# Tuning a nanobody against ribonuclease VapC

The target is the bacterial ribonuclease VapC: MICLDTNVLIEILKNNRETLNKLQQLNVGFAISSISAMELLYGARDKKELIKLQAFLEKFKLIHLDQTSSERSLELIAGFAKSHALDIPDALIAATCLEHALPLFTYNLKDFRFIPGLVII

The starting binder is a nanobody: EVQLVESGGGLVQPGGSLRLSCAASGVTSSDNVTGWFRQAPGKGREFVATHLSSSRRDRTNYADSVKGRFTISRDNAGNSVYLQMNSLRAEDTAVYYCLFAEVTIGPGSKNIQYWGQGTQVTVSS

The two are predicted to dock like this:
Amino acid sequence: MICLDTNVLIEILKNNRETLNKLQQLNVGFAISSISAMELLYGARDKKELIKLQAFLEKFKLIHLDQTSSERSLELIAGFAKSHALDIPDALIAATCLEHALPLFTYNLKDFRFIPGLVII
Amino acid sequence: EVQLVESGGGLVQPGGSLRLSCAASGVTSSDNVTGWFRQAPGKGREFVATHLSSSRRDRTNYADSVKGRFTISRDNAGNSVYLQMNSLRAEDTAVYYCLFAEVTIGPGSKNIQYWGQGTQVTVSS
């Protein structure tokens, strides 16, 4: 499986053809962190959109935050928050991918590429 | 500096098996990610498998197309990475690349990903 970043989920919802084509060419199953799921649901403007987003998220393997991902995210924040402006959602997403051996697909290469061991596609 | 050398590719009939090896040298940390990617002619690089080795946990992840047929593993010393490929299909034909990256955070840490030169796997009657 590979992990999708929140902005990739947004582009799928927009029916971005370039994004859909890239994902199809990967020929793998897709996972998302609980952080990306929460970011998407939090951004819903009303109950109708919230229900639609909940149904959309069922298409992906949800990876729950666990103790090892929490511990990794603390290390990432301590190491990179001041040097690379790593924020909490991105640290948690990266930690989830690292601790589950998941490659990350993202359009925000600058936000993630510096993180040791994170395989970015 | 880490260097990776793949071997074990070749020609095999559908339903056959191969074992790919990736010899790693220059490894300085037990906390690392190893993996396998493949590329068929005229196609993009495709994820196959990853293995996280760290003090917290040991975790594997597979592409759905290979799950149950392929197994990533390492030797006891961690100097070699293997991909056991069973029940091979024509669609598994590709050049297979091994990947290594250190997971450790320290002074001057960077995300450096090391790749092997690749080994050809051909599945044909």
């Amino acid at each position: 499986m590979i992990c999708l970043d929140t902005n990739v989920l947004i582009e799928i919802l927009k029916n971005n053809r370039e994004t859909l084509n890239k994902l199809q060419q990967l020929n793998v199953g897709f996972a998302i962190s609980s952080i990306s799921a929460m970011e998407l649901l939090y951004g819903a403007r009303d109950k109708k959109e919230l229900i639609k987003l909940q149904a959309f998220l069922e298409k992906f393997k949800l990876i729950h935050l666990d103790q090892t991902s929490s511990e990794r995210s603390l290390e990432l924040i301590a190491g990179f928050a001041k040097s690379h402006a790593l924020d909490i959602p991105d640290a948690l997403i990266a930690a989830t991918c690292l601790e589950h051996a998941l490659p990350l697909f993202t359009y925000n290469l600058k936000d993630f590429r510096f993180i040791p061991g994170l395989v970015i596609i | 500096e880490v260097q990776l050398v793949e071997s074990g590719g070749g020609l095999v009939q559908p339903g056959g098996s191969l074992r790919l090896s990736c010899a790693a040298s220059g490894v300085t940390s037990s906390d690392n990610v190893t993996g396998w990617f493949r590329q068929a002619p005229g196609k993009g690089r495709e994820f196959v498998a990853t293995h996280l080795s760290s003090s917290r946990r040991d975790r594997t992840n597979y592409a759905d197309s290979v799950k149950g047929r392929f197994t990533i593993s390492r030797d006891n010393a961690g100097n070699s990475v293997y991909l056991q490929m069973n029940s091979l299909r024509a669609e598994d034909t590709a050049v297979y690349y091994c990947l290594f990256a250190e997971v450790t955070i320290g002074p001057g840490s960077k995300n450096i990903q090391y790749w092997g030169q690749g080994t050809q796997v051909t599945v044909s009657s």

All structures and outcomes here are computed predictions, untested by experiment. Residues are numbered sequentially along each chain, without an antibody scheme, and every mutation is in the binder.

The site spans helices and loops. The binder's CDR2 faces a largely acidic patch, including target D66, E71, E75 and E99. CDR3 follows the target's R113–V119 loop and reaches the helix bearing R72, L76 and F80. The framework meets both ends of the target chain.

## 1. What does I105→T do?

Predicted binding is essentially unchanged, and the starting design remains the current lead. In CDR3, I105 rests against target E75, L76, F80 and P116, whereas the smaller, polar threonine only grazes E75. Binder R56 also loses its salt bridge to target E99. These contacts appear dispensable.

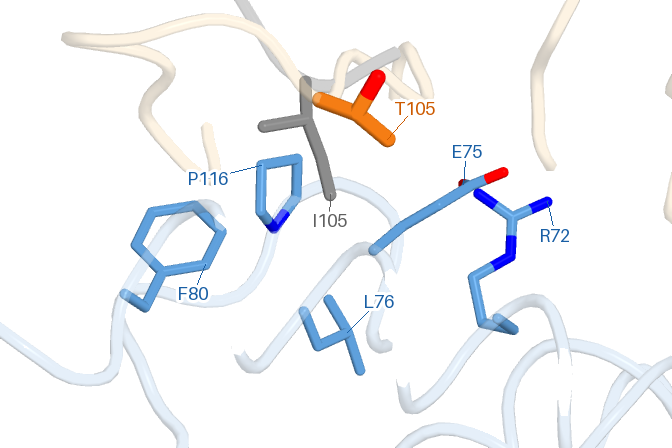
I105→T beside target R72, E75, L76, F80 and P116, with the old side chain gray, the new one orange and target residues blue. Only one of the repeated predictions is pictured each time, with dashes for its possible hydrogen bonds; the text goes by what most predictions agree on, which may be fewer bonds.

## 2. How do V103→P and T104→R fare together?

The pair ranks far worse and is dropped. Binder V103 had made a backbone hydrogen bond to target R72, while T104 brushed target P116. The mutant cannot be placed reliably, so its contacts are unknown. Proline may distort CDR3, but either mutation could be responsible.

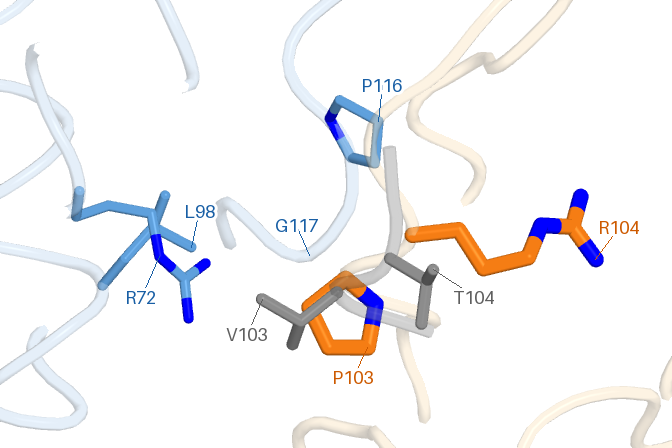
V103→P and T104→R with target R72, L98, P116 and G117.

## 3. What happens with T104→G?

The ranking hardly moves, so the current lead stays. Like threonine, glycine only skims target P116, suggesting that this side chain contributes little. The bridge from binder R56 to target E99 again disappears without evident cost.

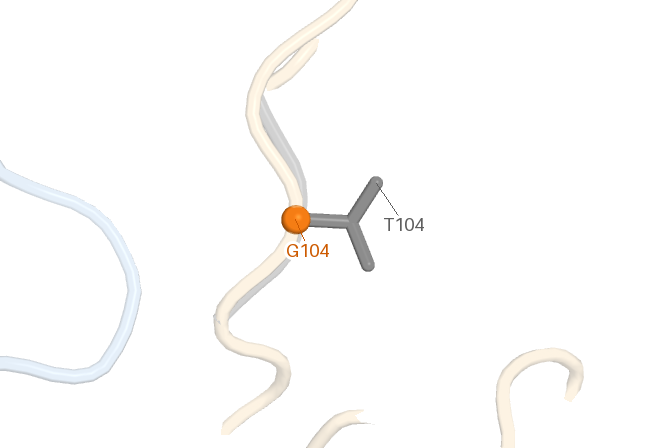
T104→G, with no target residue near enough to draw.

## 4. And with T104→A?

Computed binding holds level, and T104 is retained. Alanine makes the same marginal contact with target P116. Threonine, glycine and alanine thus seem interchangeable here.

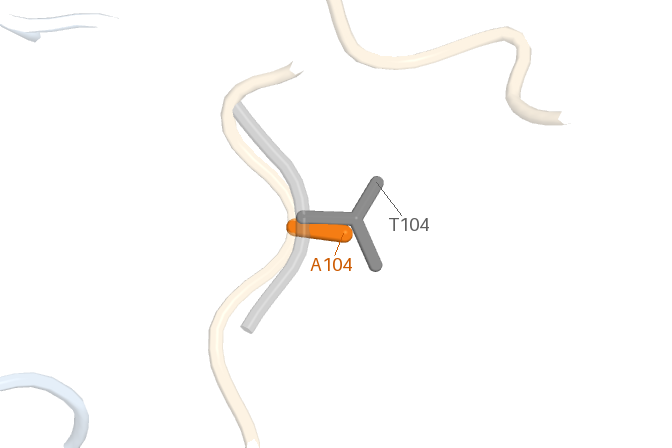
T104→A, with no target residue in drawing range.

## 5. Does E102→D make a difference?

Computed binding goes up, and this becomes the current lead. The shorter acidic residue keeps CDR3's backbone-to-backbone hydrogen bond with target G117. Binder V33 gains packing against target G117, and binder V103 against target R72, although R56 loses its bridge to target E99. The shorter side chain may let the loops settle closer.

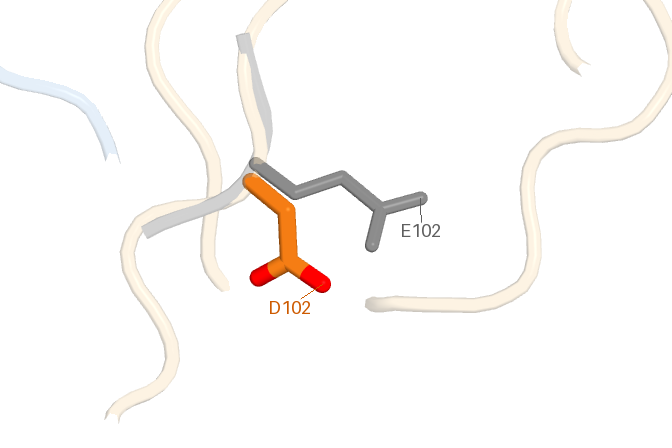
E102→D, shown without target residues because none is close enough.

## 6. What comes of S54→T with A101→S?

This design outperforms the current lead in silico and replaces it. In CDR2, S54 had no stable contact, while T54 just reaches target R72. In CDR3, position 101 brushes target G117 before and after. Binder R56 stops packing against target T68. These small shifts neither explain the gain nor show which mutation supplies it.

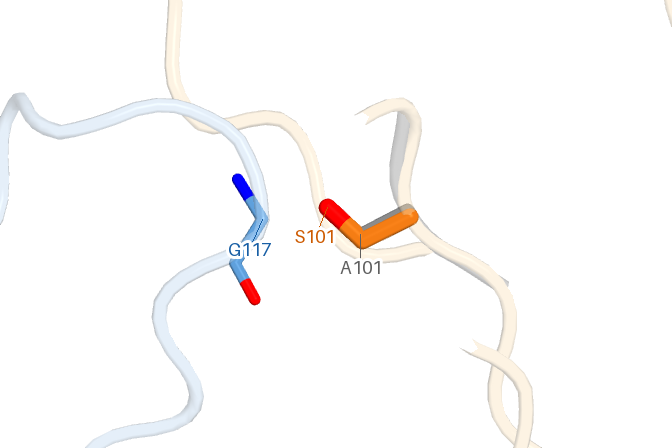
Binder A101→S beside target G117.

## 7. How does the trio R57→Y, I105→F and S109→R rank?

It is far inferior by the score and is discarded. In CDR2, tyrosine still lies against target T68 and E99 and hydrogen-bonds to the latter, but lacks arginine's salt bridge to D66 and hydrogen bonds to T68 and H100. Binder position 105 shifts from target E75 and L76 to F80 and P116, while binder R109 makes only glancing contacts.

Binder R56, V103 and N111 each lose a polar contact too. A disrupted polar network is a plausible cause, though no single mutation can be blamed.

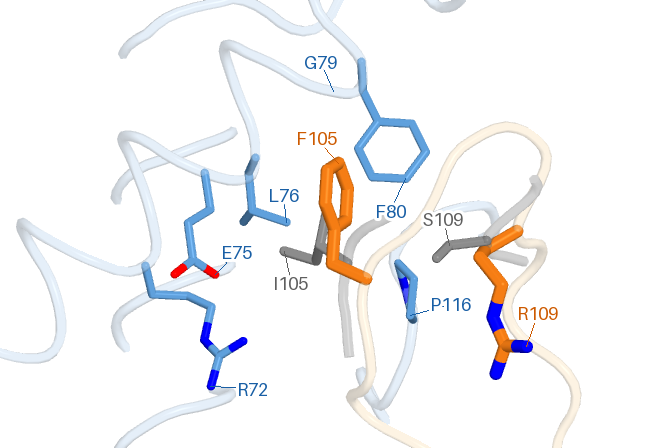
I105→F and S109→R with target R72, E75, L76, G79, F80 and P116.

## 8. What about L99→I with S109→M?

Predicted binding is sharply reduced, and neither is kept. Binder I99 sits against target V119 as leucine did, while M109 gives up serine's faint contacts with target F80 and P116. Elsewhere, binder I105 gains packing, T50 and R57 lose some, and N111 loses its hydrogen bond to target G117. The pair may subtly shift how the binder sits.

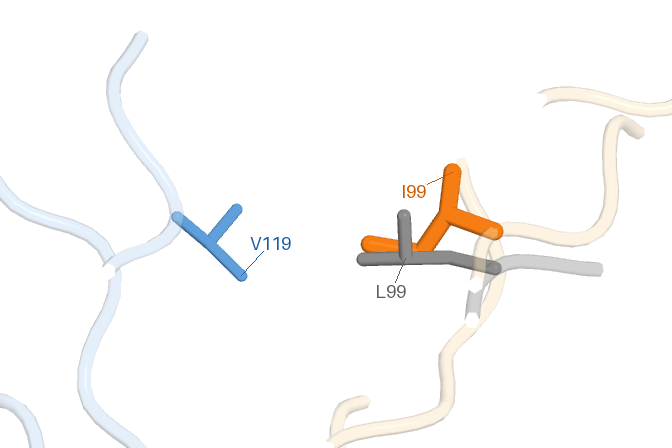
L99→I next to target V119.

## 9. What is the effect of T50→Y?

Computed binding goes down steeply, so T50 stays. This CDR2 threonine hydrogen-bonds to the backbone of target A101. Tyrosine loses that bond while spreading over target A101, L102, P103 and V119. The salt bridges from binder R56 to target E75 and binder R57 to target D66 also vanish. The bulky ring probably displaces CDR2, costing more than its extra packing returns.

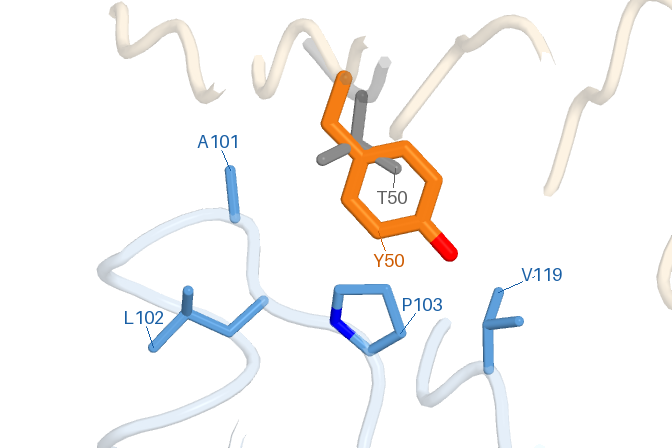
T50→Y among target A101, L102, P103 and V119.

## 10. How do R56→D, D102→M and V103→F perform?

They underperform by a wide margin in silico and are set aside. In the current lead, R56 forms salt bridges with target E71, E75 and, once again, E99. Aspartate makes no lasting contact and is probably repelled by these acids.

Binder M102 loses the backbone bond to target G117. Binder F103 adds packing on target P116 but loses the bond to R72, and binder R57 sheds polar contacts too. Any of these losses could contribute.

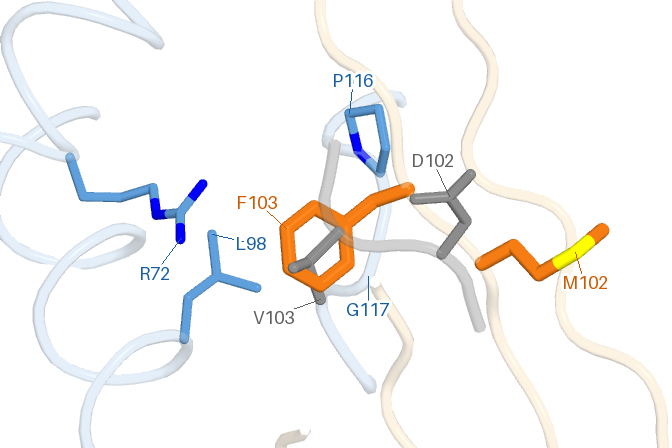
V103→F and D102→M with target R72, L98, P116 and G117.

## 11. What follows from D58→E, R59→T and I105→V?

Predicted binding is improved, and all three enter the current lead. Binder position 58 has no persistent contact either way. T59 trades arginine's hydrogen bond to target H100 for one to the E99 backbone, and nestles against target A101 as well as H100. Binder V105 touches target E75 and F80 instead of E75 and L76. A compact threonine may fit well, but its contribution is not isolated.

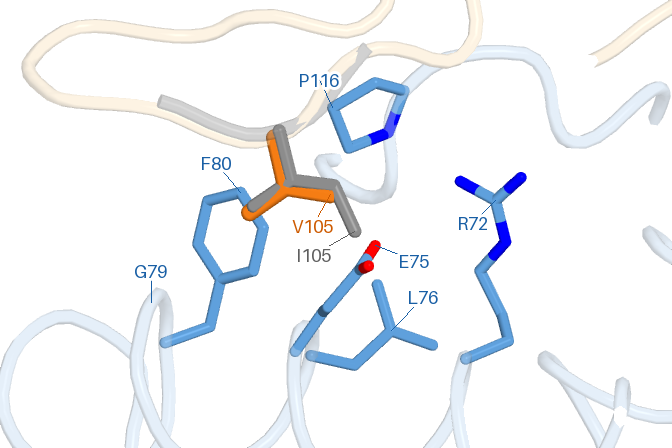
I105→V with target R72, E75, L76, G79, F80 and P116.

## 12. Where does R57→H land?

It ranks about level with the current lead, which keeps R57. Histidine loses the salt bridge to target D66 and the hydrogen bond to T68, yet preserves the bond to the E99 backbone and adds one to its side chain. That may compensate, even though binder T59 loses contacts. The D66 bridge appears not to be essential.

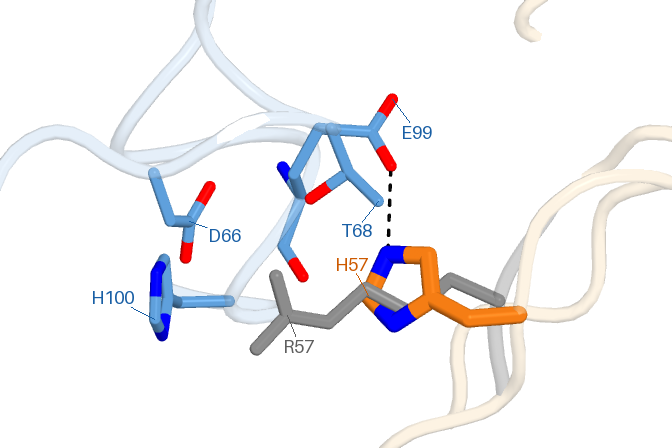
R57→H facing target D66, T68, E99 and H100.

## 13. What does V33→I change?

By the score it is neither superior nor inferior, and V33 remains. This CDR1 valine leans on target G117, and isoleucine also reaches target A101. The added contact brings no clear predicted benefit.

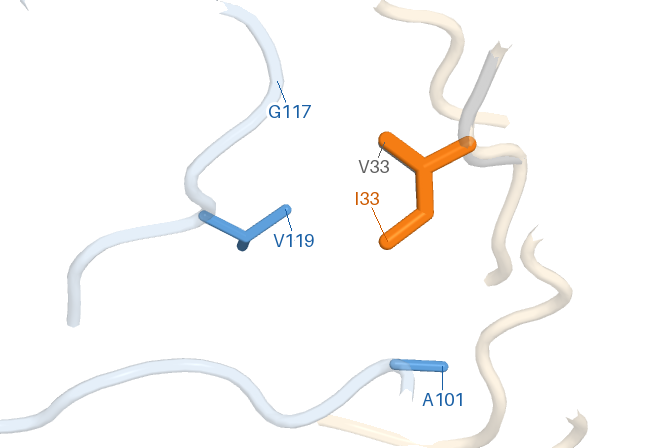
V33→I near target A101, G117 and V119.

## 14. How does S109→D compare?

It ranks worse and is not adopted. Serine skims target F80 and P116, and aspartate also skims F114. The contacts explain little, though a charge beside these nonpolar residues may be unfavorable.

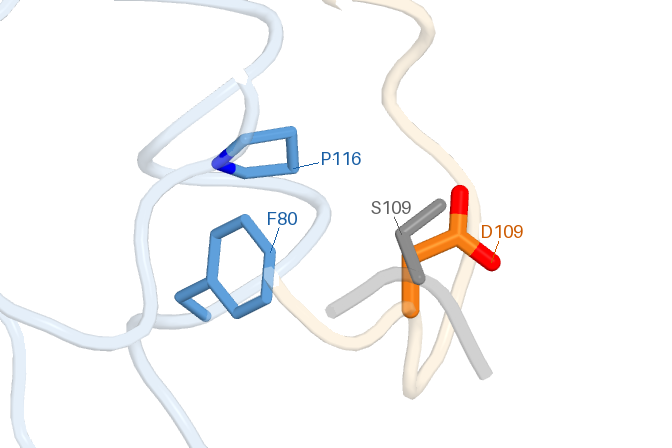
S109→D beside target F80 and P116.

## 15. What results from D102→S?

Computed binding stays about the same, so D102 is retained. Serine keeps the backbone bond to target G117, and binder V105 gains contact with target P116. Since serine matches aspartate, which outranks glutamate, short length may matter more here than charge.

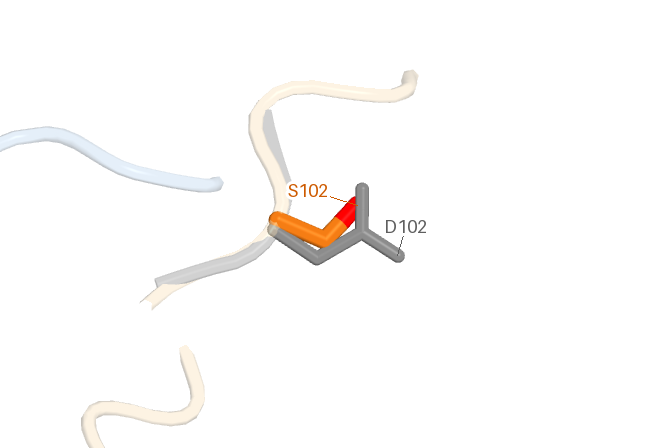
D102→S, with no target residue close enough to appear.

## The resulting design

The best design comes from trial 11 and ranks far better than the start, with a confidently predicted interface. It carries S54→T, D58→E, R59→T, A101→S, E102→D and I105→V.

Its sequence is: EVQLVESGGGLVQPGGSLRLSCAASGVTSSDNVTGWFRQAPGKGREFVATHLSTSRRETTNYADSVKGRFTISRDNAGNSVYLQMNSLRAEDTAVYYCLFSDVTVGPGSKNIQYWGQGTQVTVSS

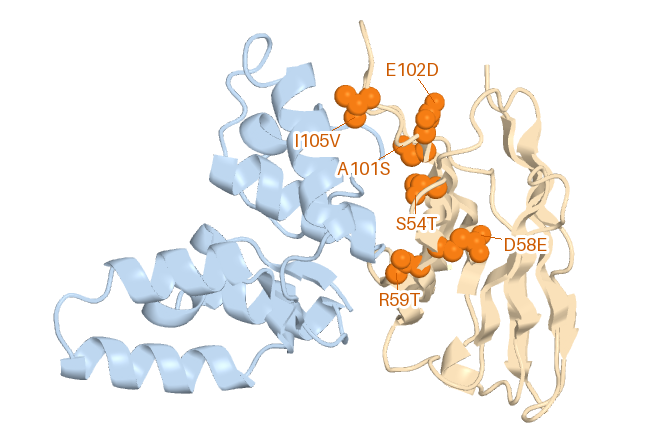
The final complex, with the target pale blue, the binder pale orange and side chains that differ from the start as orange spheres.

## What this target wants from a binder

In CDR2, the predictions favor side chains that complement the acidic patch: positive R56, a hydrogen-bonding arginine or histidine at 57, and compact threonines at 50 and probably 59.

In CDR3, they favor preserving backbone hydrogen bonds, with a short residue at 102 and valine at 103. Position 104 accepts small residues, and 105 tolerates isoleucine, threonine or valine. Binder N111 bonds extensively to the target's loop backbone, while framework F37 and F47 cover hydrophobic residues, although no trial tests these three.

The predictions argue against a bulky ring at binder position 50 and an acid at 109. Charge reversal at 56, proline or phenylalanine at 103, and isoleucine at 99 are also suspect, but appear only alongside other mutations. Overall, the modelled interface favors keeping its polar network over adding bulk.